# Designing a minibinder against the hydrogenase 3 maturation endopeptidase HyCI

Target, bacterial HyCI: MLEHLKLHLEGRVVVMGIGNTLRNDDGIGSLLVNRIKDKVPYIVYDAGANPENYLGKVIKDKPDNVVIIDAVDFGGKAGEFREWEEEGFETVNLFSTHNASLSLTINYLKNNLKADIIILIIQPQDIGFGDKLSPAVQEALDTLERWFYESTKKER

Starting binder: MRRLRAVLREASKILSPENYAEFARIMTAFYEQGMNNDDLSVESYQYLEIVGVSEETIERYKEEIRRN

All structures and mutation effects described here came from computer predictions, not from measurements.

## E22->I and R25->T

In the binder's second helix, E22 grazed the target's N99 and A100, while R25 formed a salt bridge with its E52. Predicted affinity fell with the two mutations, and the candidate could not be placed reliably. Threonine cannot replace arginine's charge pairing, though either change may have been responsible.

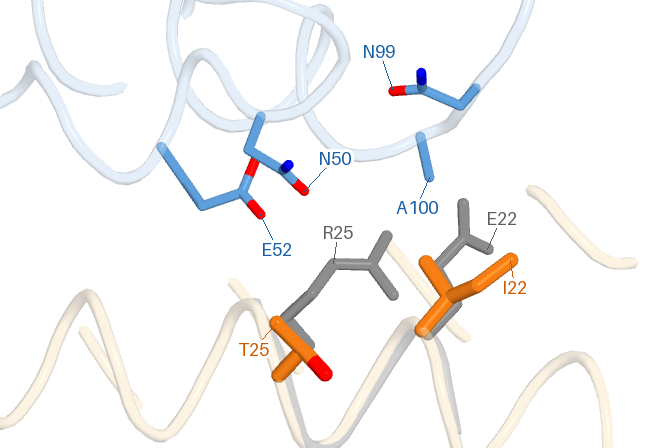
E22->I and R25->T overlaid on the parent's pose near target N50, E52, N99 and A100, with old side chains gray, new ones orange and target residues blue. These views use one predicted model apiece and draw its polar contacts as dashes; the text counts only contacts that most of the models share.

## M35->F

M35, in a binder loop, lay against the target's Y108. Phenylalanine here was predicted to diminish binding. No trustworthy pose emerged to show why, and the starting design remained the parent.

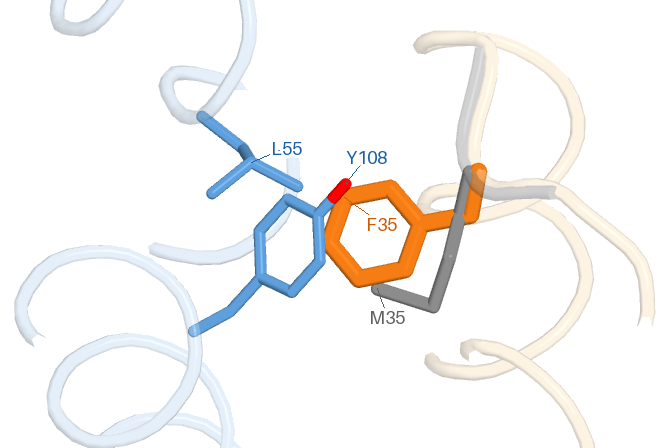
M35->F overlaid on the parent's pose beside target L55 and Y108.

## E43->M

E43, in the binder's third helix, only brushed the target's L104 and Y108. Methionine was predicted to boost binding greatly, and this candidate became the parent. M43 settled against Y108, while binder I26 gained contact with target E52 and binder Q33 hydrogen-bonded to that residue's backbone. A flexible, nonpolar side chain probably suited this greasy patch better than a carboxylate, which is costly to shield from water.

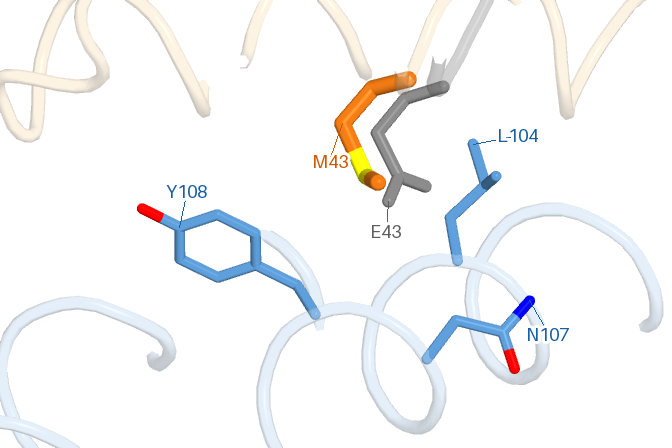
E43->M with target L104, N107 and Y108.

## I26->Y and I50->L

Binder I26 rested on the target's E52 and S101, and binder I50 on its A100 and L104. Together, the substitutions left the candidate far less likely to bind, by the model, and without a dependable pose. Tyrosine's bulk or leucine's different branching may have spoiled a close fit.

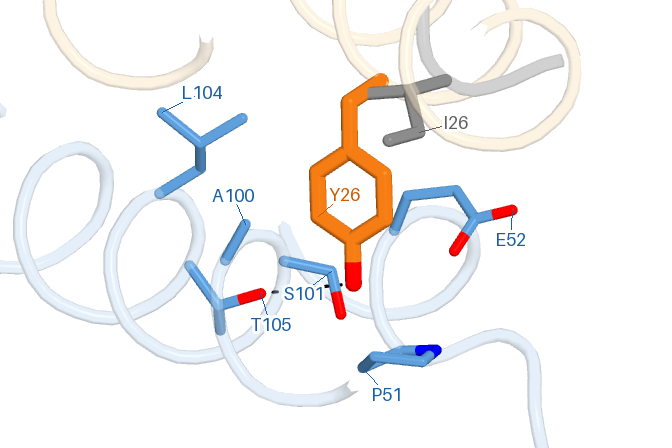
I26->Y with target P51, E52, A100, S101, L104 and T105.

## A29->N and D39->E

The binder's A29 sat against target E52, and its D39 both leaned on and hydrogen-bonded to target Y108. The predicted effect of this pair was negative. N29 made a hydrogen bond to E52, but the longer E39 touched Y108 without one, and the links from binder I26 and Q33 to E52 disappeared. The new bond apparently did not repay those losses.

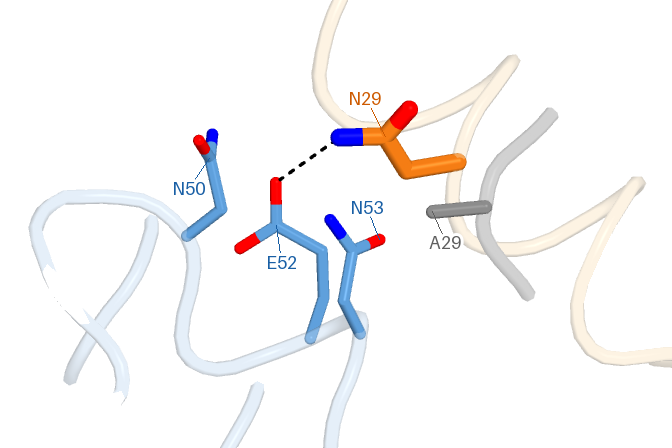
A29->N with target N50, E52 and N53.

## V51->K

V51, in the binder's third helix, had no lasting contact with the target. With lysine there, predicted affinity rose, and the mutation was kept. K51 only skimmed the target's A100, which hardly explains the gain. Perhaps a charged side chain suited this peripheral position better than valine.

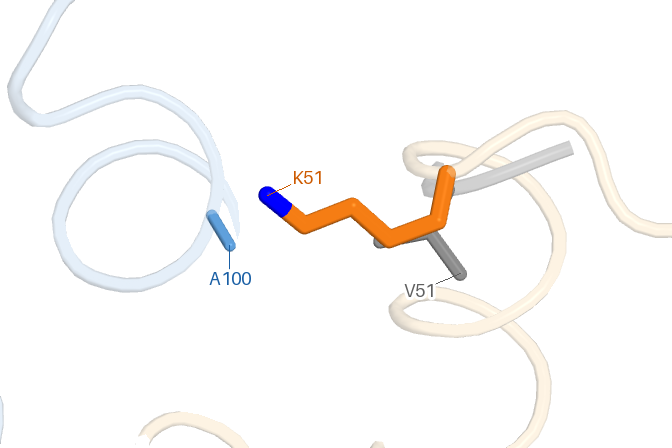
V51->K near target A100.

## M35->F

The parent now carried M43 and K51, and its M35 still lay against target Y108. Phenylalanine left predicted binding about the same and was not adopted. The ring reached target L55, G56 and I59 as well as Y108. However, binder A29 lost contact with target E52, binder M43 left L104, and binder Q33 lost a hydrogen bond to the L55 backbone. Gains and losses may have cancelled.

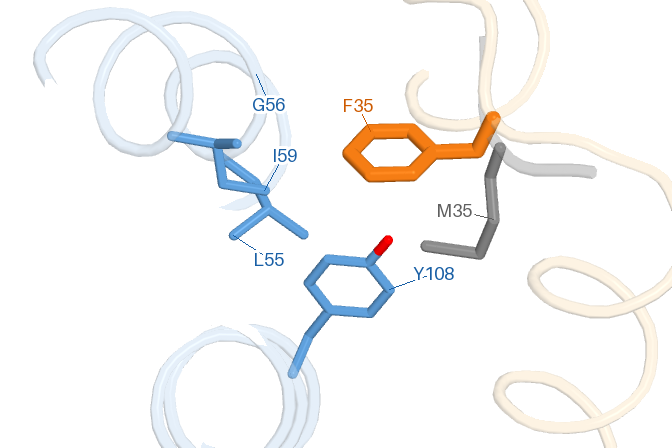
M35->F with target L55, G56, I59 and Y108.

## M35->F, N37->D and Q46->E

This candidate replaced the binder's M35, next to target Y108, along with two residues in the third helix: N37, which made no regular contact, and Q46, which hydrogen-bonded to target N107. The trio was predicted to destabilize the complex. F35 met L55, G56 and Y108, with the same losses at binder A29, Q33 and M43 as before. D37 stayed clear of the target, and E46 gave up the hydrogen bond. That loss or the added negative charge could have contributed.

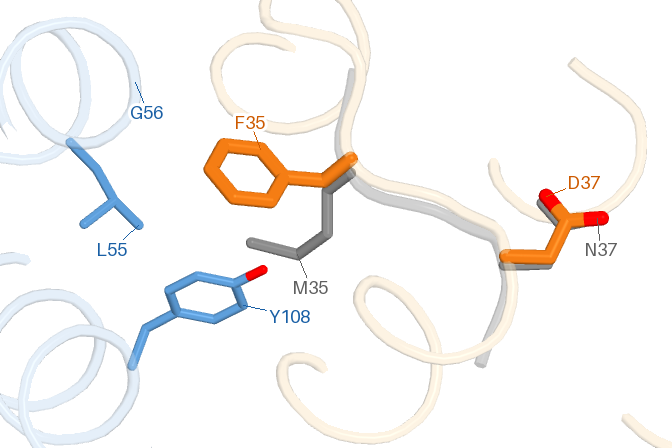
M35->F and N37->D with target L55, G56 and Y108.

## Y47->W

Y47, in the binder's third helix, covered the target's A100 and L104. Predicted affinity fell sharply with tryptophan, and the model found no convincing arrangement. The double ring may have been too large for the space tyrosine filled.

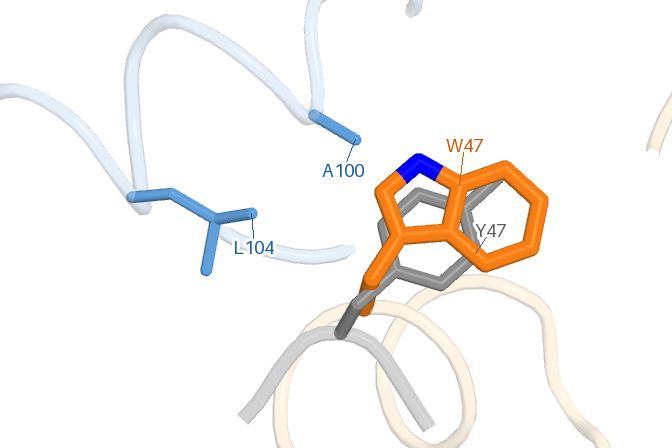
Y47->W with target A100 and L104.

## E22->T

Binder E22 had only a glancing contact with target A100. Threonine was predicted to diminish binding severely, leaving the pose uncertain. So faint a contact does not explain this. Threonine, like the isoleucine tried earlier, is uncharged and branches close to the backbone, so charge or helix stability may have mattered.

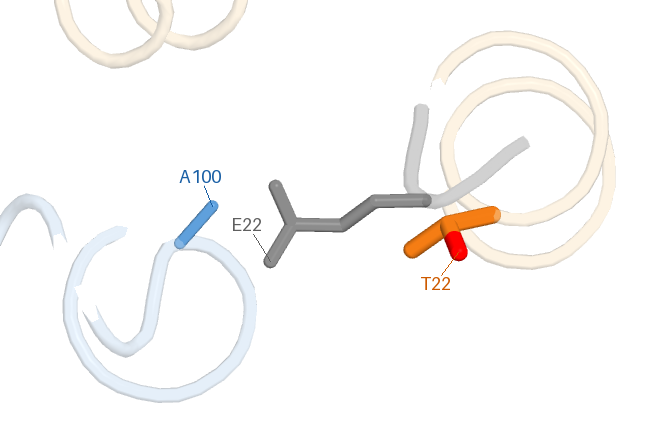
E22->T near target A100.

## D39->I

The binder's D39 lay against target Y108 and hydrogen-bonded to it. The predicted effect of isoleucine was strongly negative. I39 still touched the tyrosine, but its side chain could not make the bond. Since E39 had also lost it, aspartate seemed to offer the right combination of reach and polarity.

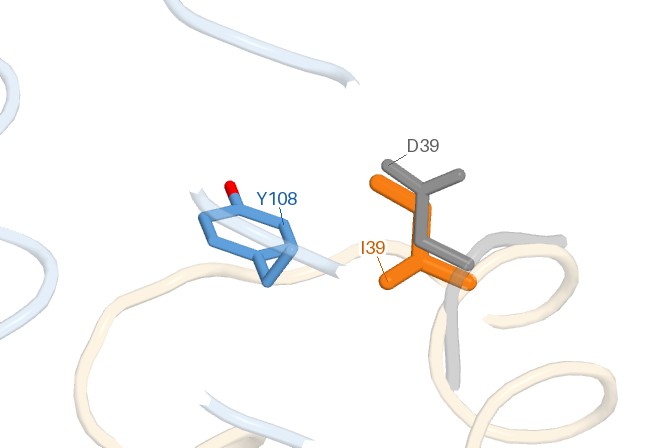
D39->I with target Y108.

## A24->R and Q46->E

Binder A24, in the second helix, made no steady contact, whereas binder Q46 hydrogen-bonded to target N107. By the model, this candidate was much less likely to bind. R24 did not engage the target, E46 merely brushed L104 and N107, and binder D39 lost its hydrogen bond to Y108. Losing both bonds was a plausible cause, although the two mutations' shares were unclear.

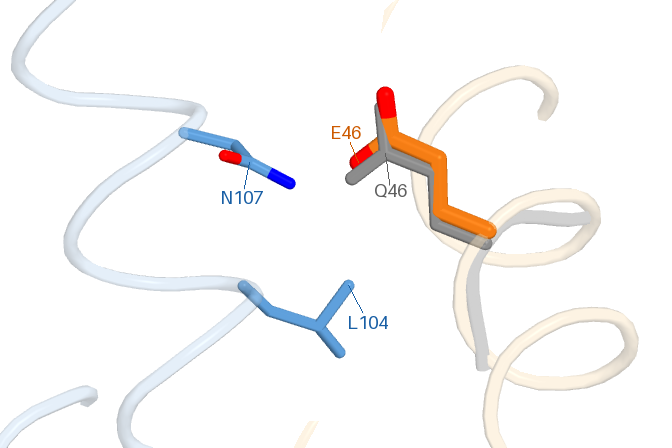
Q46->E with target L104 and N107.

## I50->P

I50, in the binder's third helix, nestled against target A100 and L104. Proline was predicted to destabilize the complex substantially, and no reliable pose was found. Lacking a backbone NH, proline probably distorted the helix while also removing isoleucine's nonpolar contacts.

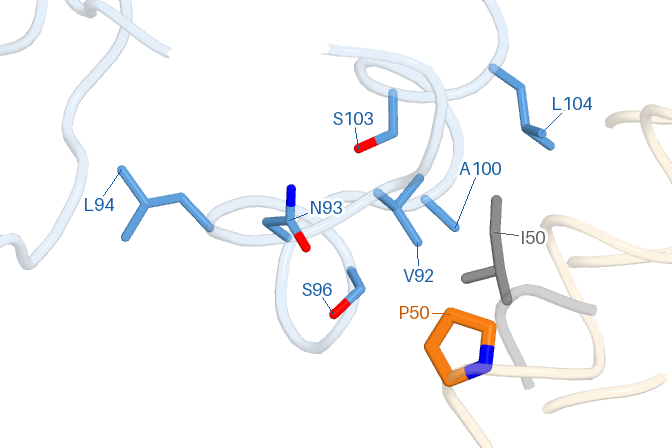
I50->P with target V92, N93, L94, S96, A100, S103 and L104.

## M35->F, N36->S and E55->R

Of these binder residues, only M35 held a steady contact, with target Y108. N36 sat beside it in the loop, and E55 was in the fourth helix. The combination was predicted to boost binding and became the parent.

F35 spread across target L55, G56, I59 and Y108, while S36 and R55 stayed off the target. Binder Q33 and Q46 lost their hydrogen bonds to L55 and N107, respectively, and binder M43 left L104. Because F35 alone had been neutral in the same parent, one or both companions probably helped, perhaps through loop shape or overall charge.

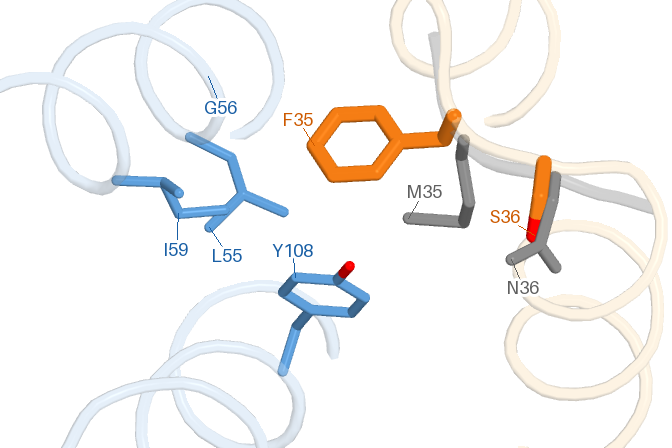
M35->F and N36->S with target L55, G56, I59 and Y108.

## M27->F and N68->Q

M27, in the binder's second helix, just reached target L104, while N68, at the end of the chain, had no stable contact. Predicted affinity rose, and both mutations were carried forward. F27 pressed against L104, and Q68 remained uninvolved. Better coverage of the leucine was the likelier explanation, though neither mutation was tested alone.

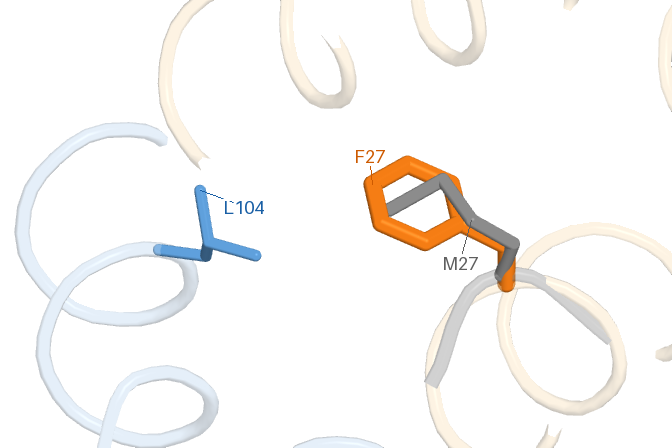
M27->F with target L104.

## Q46->E

In this parent, binder Q46 only grazed target L104 and N107. Glutamate on its own had a negative predicted effect. E46 kept the same faint contacts, so the cost may have come from placing a charge beside a nonpolar patch.

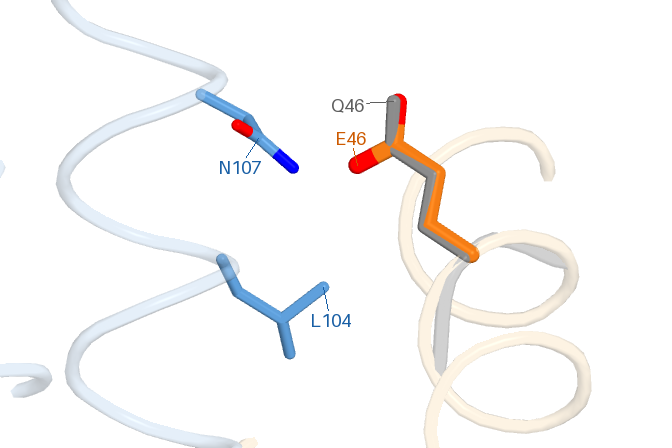
Q46->E near target L104 and N107.

## S12->R and Q46->E

S12, in the binder's first helix, made no consistent contact, and binder Q46 again lay lightly against target L104 and N107. Predicted binding was essentially unchanged, so the parent stayed. R12 did not engage the target, and E46 touched it as faintly as glutamine had. Arginine seemed to offset the glutamate's penalty, possibly by restoring the net charge.

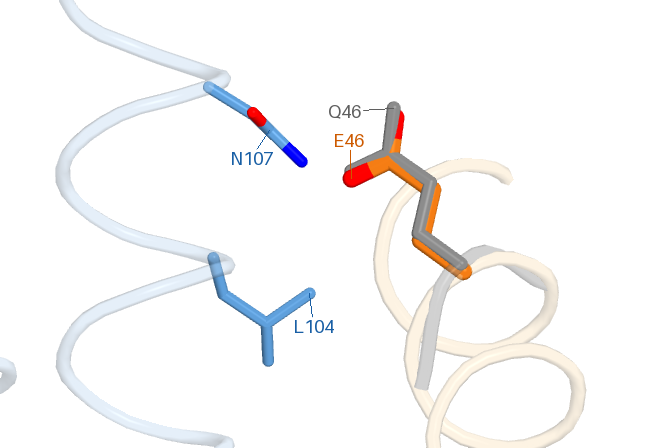
Q46->E alongside target L104 and N107.

## Y61->F

Y61, in the binder's fourth helix, had no persistent contact with the target. Removing its hydroxyl made little difference to predicted affinity, and the mutation was not kept. F61 was likewise outside the interface, which probably explained the indifference.

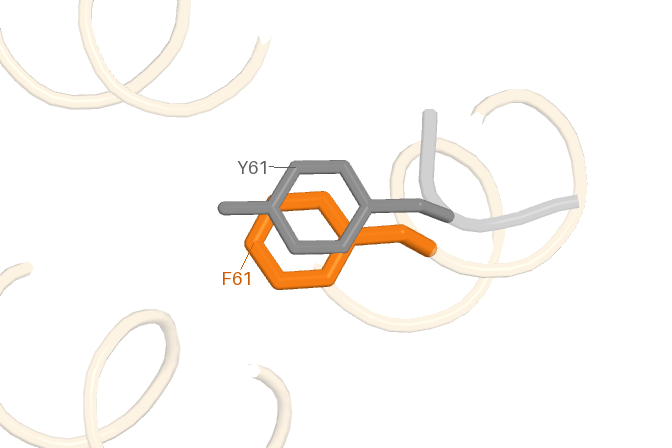
Y61->F, with no target residue close enough to draw.

## The final design and what the target favors

The best design carried M27->F, M35->F, N36->S, E43->M, V51->K, E55->R and N68->Q. It had a confidently modelled interface and was predicted to bind far better than the start.

Final binder: MRRLRAVLREASKILSPENYAEFARIFTAFYEQGFSNDDLSVMSYQYLEIKGVSRETIERYKEEIRRQ

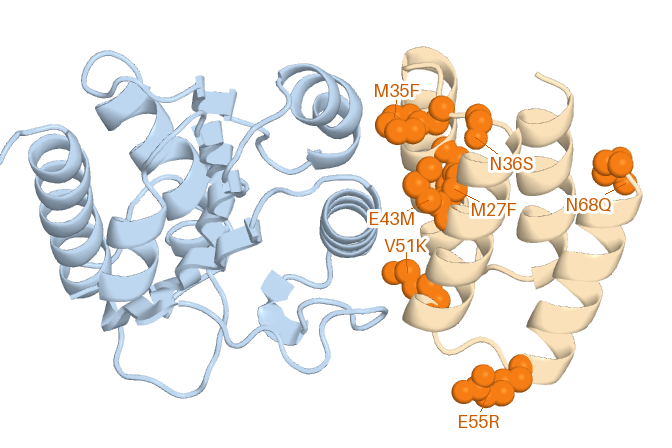
The final complex, with the target pale blue, the binder pale orange and side chains that differ from the start shown as orange spheres.

The predictions favor nonpolar coverage of the target's L55, A100, L104 and Y108. Binder F27, F30, Y47 and I50 surrounded L104, with the last two also covering A100. Methionine at binder position 43, against Y108, gave the one large gain. F35 bridged L55, G56 and Y108, but was part of an improvement only alongside S36 and R55.

Around that patch, the favored design kept specific polar partners: binder R25 paired with target E52, Q33 bonded to the backbone of target E52 and G56, and D39 bonded to target Y108. Binder I26 filled in against target E52 and S101, and lysine was preferred over valine at peripheral position 51.

In the binder, the predictions argue against tryptophan at 47, proline at 50, isoleucine at 39, threonine at 22 and an uncompensated glutamate at 46. The pairing of Y26 with L50 was also strongly disfavored, so extra bulk or a new shape at established contacts calls for caution.